The target is an ethanolamine utilization protein from Eubacteriales, or possibly one domain of it. Its site spans helices and a loop, with several arginines alongside a patch of leucine, tyrosine and glutamine.

Target sequence: MTLEWRGRTLVITWLPVASMGRLAACAPQTAAETEVLAALLAGARVRVGREALEYRRYRRTAPLGIYQKCAGLERRLREMGICVAGTGGR

Starting minibinder, 70 residues: MSEEWRRSRAGRIVLRILRELRRRAREEGDAKARTFYENFRTLLADADDMDDIEMLADMMQAHAADHFGL

In silico complex, binder last:
């Protein structure tokens, strides 16, 4: 998982499936995962572009069970306050 | 999410594939079609905007072609 601060917004520039699972469980294992959770708890804005979500790259080929699990994790992260945005910032 | 997505090209693809999978599940007893139908319905329920609908349509077309010859 890779991050970039843009002003007061923490931007997740690459979000692997494993990091989604650990973030959703509040069980960080990396400094980047810890920083995201700390930012959310501090009320900072946290954002990820849809193109940064690893699992979406496999939408055409991944078995539906694992893809659907990843989509559920994305929903959990949105409920935790992570903003998911499109490629054009939409 | 509004119902306007149903009129889009992507929305029409989603609905067409769901209708055929439902038909195969109910009329032909196709258990695989039922599983795909239920999974796609769940993903559709989670769609937040038109970008999600377009992604879902693209995904559904690939899986329908691969698994059902659609």
């Amino acid at each position: 998982m890779t991050l970039e601060w843009r002003g007061r917004t923490l931007v997740i520039t690459w979000l692997p499936v494993a990091s989604m699972g650990r973030l959703a469980a509040c069980a960080p294992q990396t400094a980047a995962e810890t920083e995201v959770l700390a930012a959310l708890l501090a009320g900072a804005r946290v954002r990820v572009g849809r193109e940064a979500l690893e699992y979406r790259r496999y939408r055409r080929t991944a078995p539906l069970g694992i893809y659907q699990k990843c989509a559920g994790l994305e929903r959990r992260l949105r409920e935790m306050g992570i903003c998911v945005a499109g490629t054009g910032g939409r | 999410m509004s119902e306007e997505w149903r009129r889009s090209r992507a929305g029409r693809i989603v609905l067409r594939i769901l209708r055929e999978l439902r038909r195969r599940a109910r009329e032909e007893g196709d258990a695989k079609a039922r599983t795909f139908y239920e999974n796609f319905r769940t993903l559709l329920a989670d769609a937040d905007d038109m970008d999600d609908i377009e992604m879902l349509a693209d995904m559904m077309q690939a899986h329908a072609a691969d698994h059902f010859g659609l």

The binder's third helix meets target Leu64, Tyr67, Gln68 and Arg75. The following loop and fourth helix mainly face target Arg50, Arg56, Arg59, Arg60 and Arg78. All structures and outcomes here come from computation, with no assay behind them. Each step mutates the reference, the best design so far, which changes only when a variant improves on it.

In the first step, Asp58His is predicted to bind worse. On the binder's fourth helix, Asp58 forms salt bridges with target Arg59 and Arg60. The variant cannot be placed reliably on the target, but a mostly neutral histidine is probably a poor substitute for a carboxylate beside these positive charges.

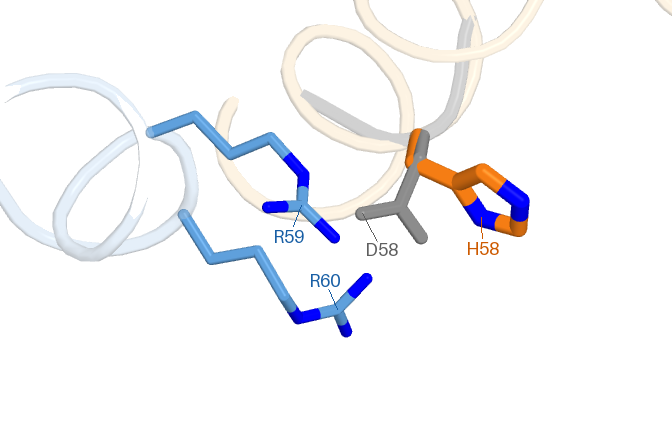
Asp58His overlaid on the reference pose, with the old side chain gray, the new one orange and target Arg59 and Arg60 blue. Dashes in these pictures mark polar contacts in a single prediction; some don't hold up in repeat predictions, and the text doesn't count them.

Met55Leu, a turn earlier in that helix, is expected to hurt. The methionine lies against target Arg56 and Arg59, while the variant's position is uncertain. Both side chains are hydrophobic, so methionine's longer, unbranched shape may be what suits the arginine stems.

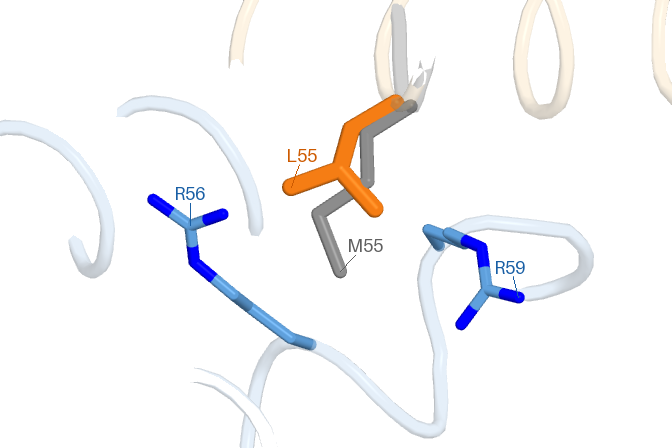
Met55Leu beside target Arg56 and Arg59.

With Asp52Thr, predicted binding is worse. Binder Asp52 pairs with target Arg50 and Arg56. No dependable pose emerges for the variant, but threonine is uncharged and cannot replace those salt bridges, a likely cost.

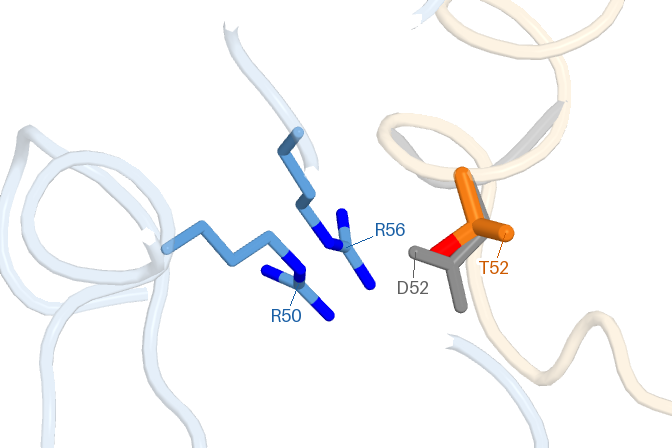
Asp52Thr overlaid on the reference pose, near target Arg50 and Arg56.

His63Ile is predicted to bind worse. Late in the fourth helix, His63 hydrogen-bonds to the backbone of target Arg59 and touches target Leu64. Isoleucine's contacts are unresolved, though its lack of a polar side-chain group could explain the result.

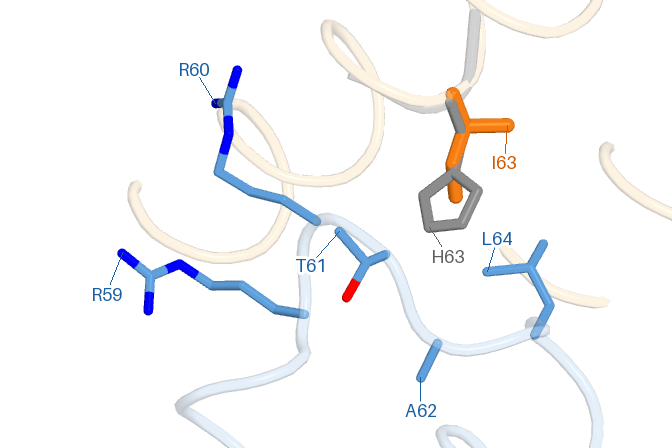
His63Ile overlaid on the reference pose, by target Arg59 through Ala62 and Leu64.

The pair Leu43Trp + Ala62Glu is expected to hurt. Binder Leu43 rests on target Tyr67 and Gln68, and binder Ala62 on target Arg60. Both replacements are larger and might crowd the interface, but without a trustworthy pose the blame cannot be divided.

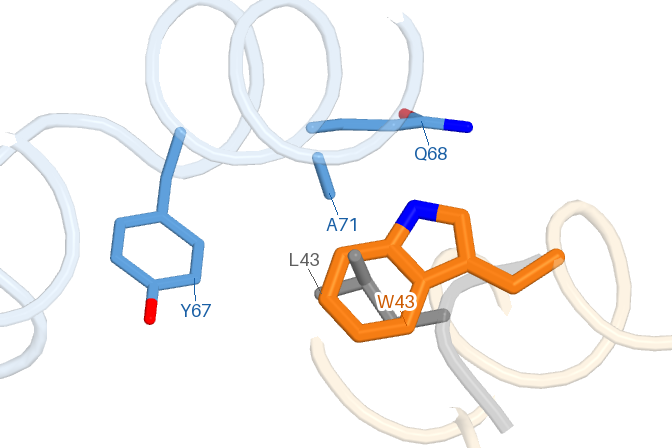
Leu43Trp with target Tyr67, Gln68 and Ala71.

Asn39His + Asp58Leu is predicted to bind worse. In the reference, Asn39 on the third helix touches target Leu64 and Gln68; the variant has no clear placement. Removing the binder's charge at position 58 is again a plausible cause, although the histidine may contribute.

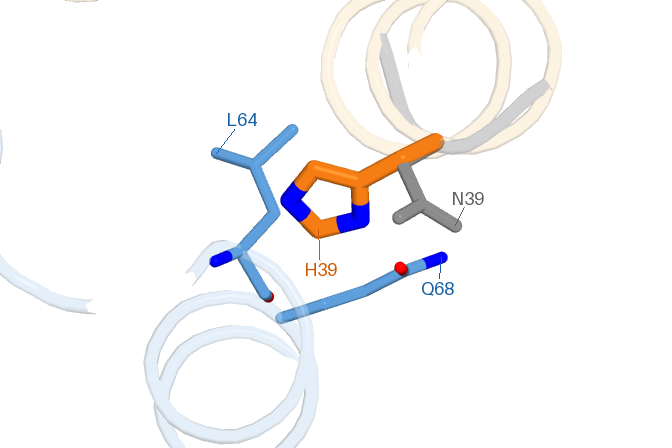
Asn39His overlaid on the reference pose, near target Leu64 and Gln68.

Asp51Glu is expected to help, and it enters the reference. Near the start of the fourth helix, either acid forms a salt bridge with target Arg50. The contacts alone do not explain the gain; glutamate's extra methylene may let the charges meet more comfortably.

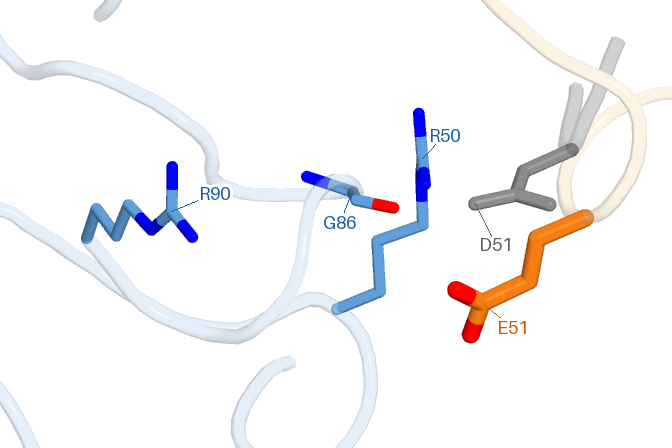
Asp51Glu with target Arg50, Gly86 and Arg90.

Asp48Gln + Asp66Arg is predicted to bind far better, and both mutations are carried forward. Asp48, in the binder's loop, paired with target Arg78 at the start but only grazes target Arg50 in the Glu51 design. Glutamine there brushes target Arg50, Arg78 and Thr87. On the fourth helix, Asp66 has no steady partner, whereas arginine hydrogen-bonds to the backbone of target Arg60. Either mutation, or both, could account for the gain.

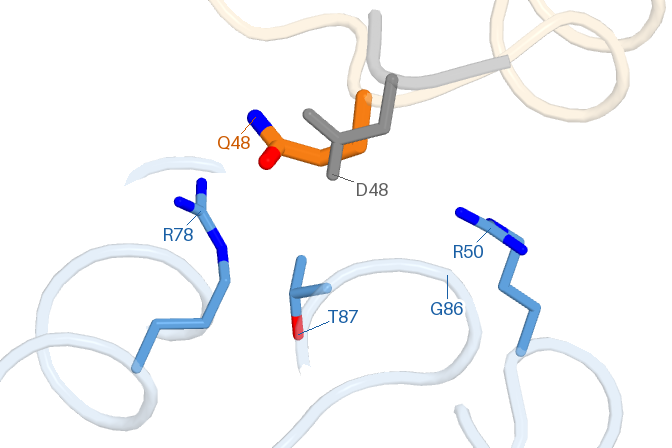
Asp48Gln among target Arg50, Arg78, Gly86 and Thr87.

Gln48Glu + Met55Asp is expected to hurt greatly. Binder Glu48 gains a salt bridge with target Arg78, and Asp55 gains one with target Arg56 while still touching Arg59. Elsewhere, binder Glu51 adds a hydrogen bond to the backbone of target Thr87, and binder Asn39 loses one to target Gln68. The added charge pairs may fail to repay the loss of methionine's nonpolar bulk, though neither mutation is tested alone.

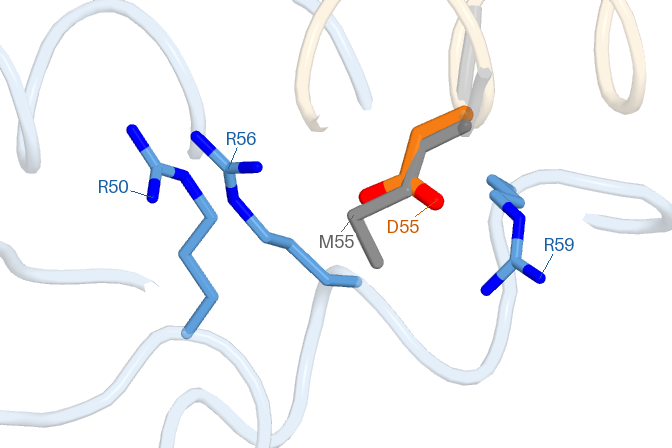
Met55Asp with target Arg50, Arg56 and Arg59.

Asn39Gly is predicted to bind better and joins the reference. The asparagine contacts target Leu64 and hydrogen-bonds to target Gln68. Glycine scarcely reaches either, and binder Leu43 also loses its contact with Gln68. Lost contacts do not explain an improvement, but removing the side chain may let the helix settle more easily.

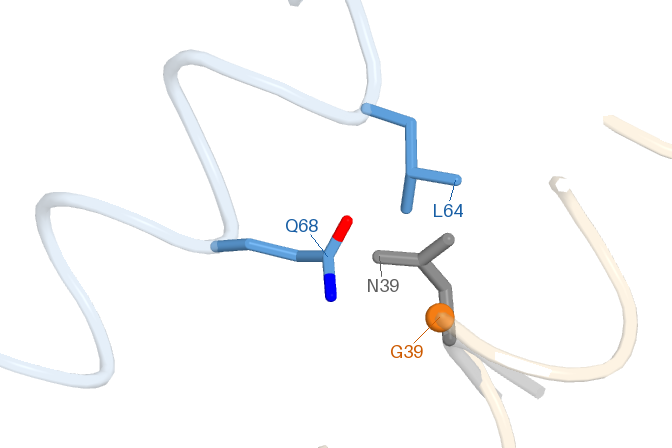
Asn39Gly opposite target Leu64 and Gln68.

For Met55Lys, predicted binding is far worse. Methionine now nestles against target Arg50, Arg56 and Arg59. The variant finds no reliable pose, plausibly because lysine brings a positive charge among arginines and gives up methionine's nonpolar tip.

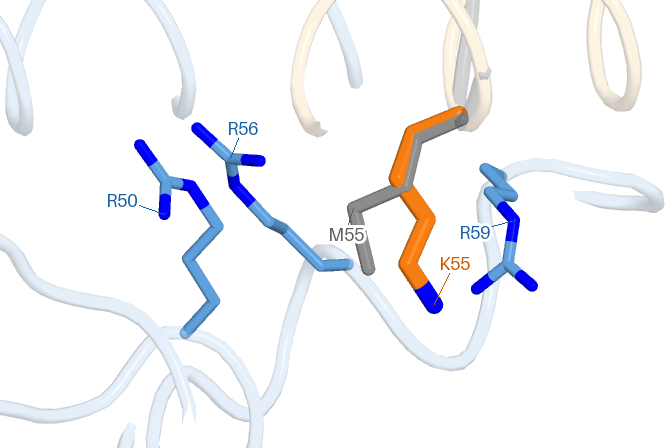
Met55Lys overlaid on the reference pose, among target Arg50, Arg56 and Arg59.

Phe40Tyr + Glu51Leu is expected to hurt severely. Tyrosine keeps phenylalanine's contact with target Leu64. Binder Leu51 still lies against target Arg50, as binder Asp52 now does, but the salt bridge from position 51 is gone. That loss is a likely contributor, although a cost from the tyrosine hydroxyl cannot be excluded.

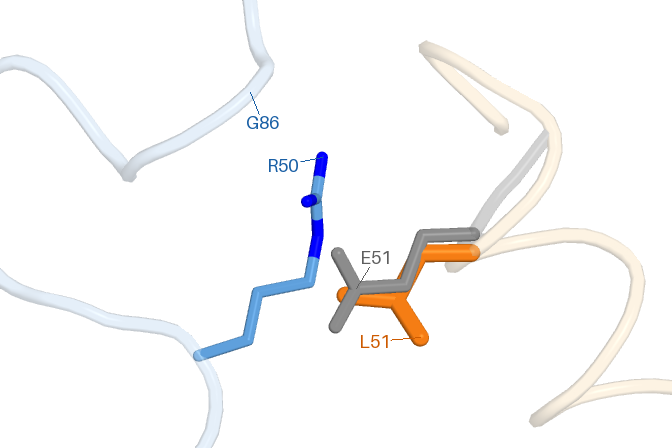
Glu51Leu beside target Arg50 and Gly86.

Thr35Phe + Arg66His leaves predicted binding about the same, so the reference stands. On the third helix, Thr35 only skims target Leu64, while phenylalanine packs against it. Histidine gives up arginine's hydrogen bond to the target Arg60 backbone. The effects may cancel, or both may be small.

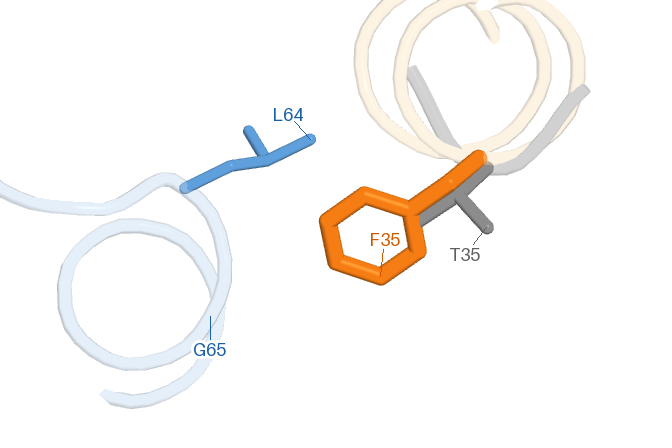
Thr35Phe near target Leu64 and Gly65.

Phe36Lys + Gly39Leu is predicted to bind far worse. Binder Phe36 rests on target Leu64, which Gly39 only brushes, and the variant's placement is unresolved. A charge beside that leucine, renewed bulk at position 39, or both may be responsible.

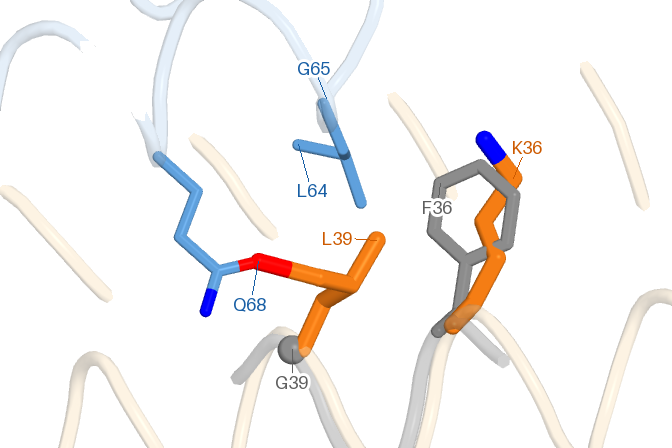
Phe36Lys + Gly39Leu with target Leu64, Gly65 and Gln68.

Phe40Ser is expected to hurt greatly. The ring packs against target Leu64, whereas serine makes only glancing contact with target Gln68. Binder Asp52 and His63 gain packing with target Arg50 and Pro63, respectively, but this apparently cannot replace the hydrophobic cover on the leucine.

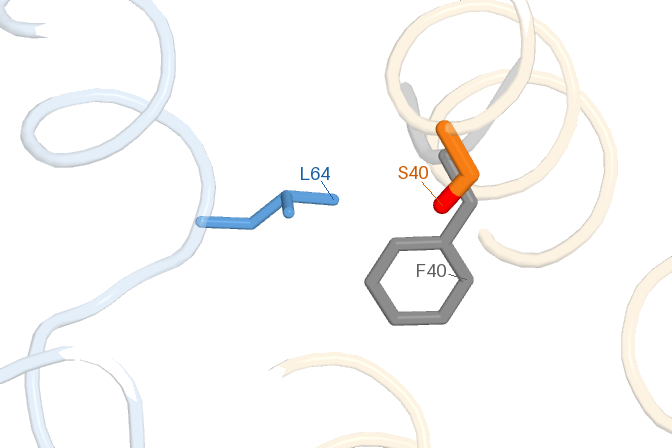
Phe40Ser beside target Leu64.

Thr35Asp makes little predicted difference and is not kept. Old and new side chains alike just graze target Leu64, suggesting a tolerant position at the rim of the interface.

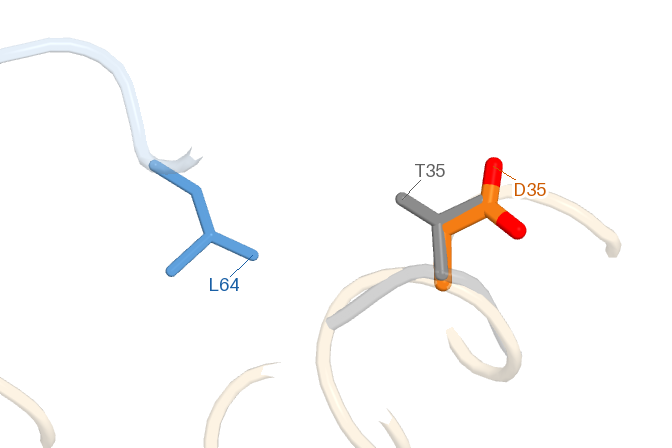
Thr35Asp near target Leu64.

Leu43Trp, this time alone, is predicted to bind far worse. The leucine sits against target Tyr67, and the variant cannot be positioned with confidence. The large indole probably does not fit, which would also accord with the earlier pair containing this mutation.

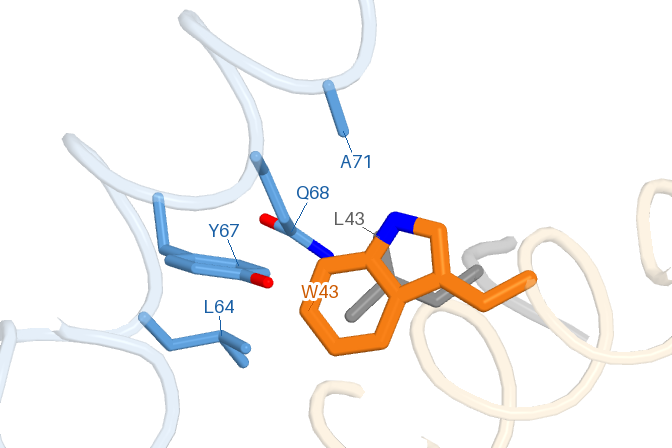
Leu43Trp with target Leu64, Tyr67, Gln68 and Ala71.

The best design of the series carries Asn39Gly + Asp48Gln + Asp51Glu + Asp66Arg. It is predicted to bind far better than the start, with a confidently modelled interface.

Final sequence: MSEEWRRSRAGRIVLRILRELRRRAREEGDAKARTFYEGFRTLLADAQDMEDIEMLADMMQAHAARHFGL

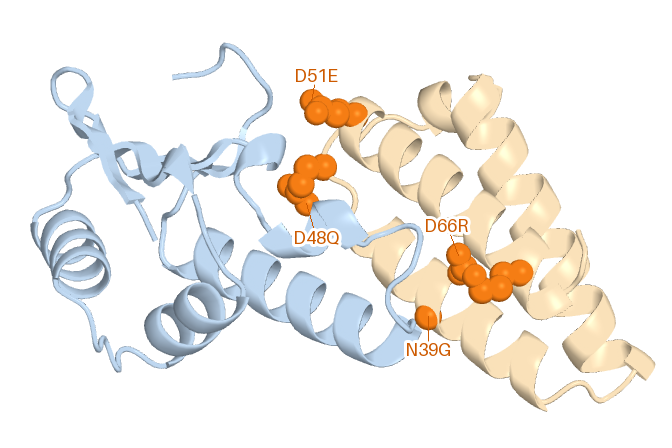
The final complex, with the target pale blue, the binder pale orange and side chains that differ from the start as orange spheres.

The predictions favor a binder that joins a fitted hydrophobic face to well-placed acids. On the third helix, Phe36 and Phe40 cover target Leu64, Leu43 meets target Tyr67, and glycine is preferred at position 39. On the fourth, Glu51, Asp52 and Asp58 pair with target Arg50, Arg56, Arg59 and Arg60, while a flexible, nonpolar Met55 lies among the arginines and His63 hydrogen-bonds to the target loop's backbone. Binder Gln48 and Arg66 are favored as a pair. Binder Asp46, Asp49 and Met59 also make contacts but are untested.

The changes to avoid, by these predictions, are removing the fourth helix's interface acids, replacing Met55 with a branched or charged residue, making position 63 nonpolar, stripping the aromatic cover from target Leu64, and putting a bulky ring at position 43. Even on this arginine-rich surface, extra salt bridges do not guarantee better predicted binding.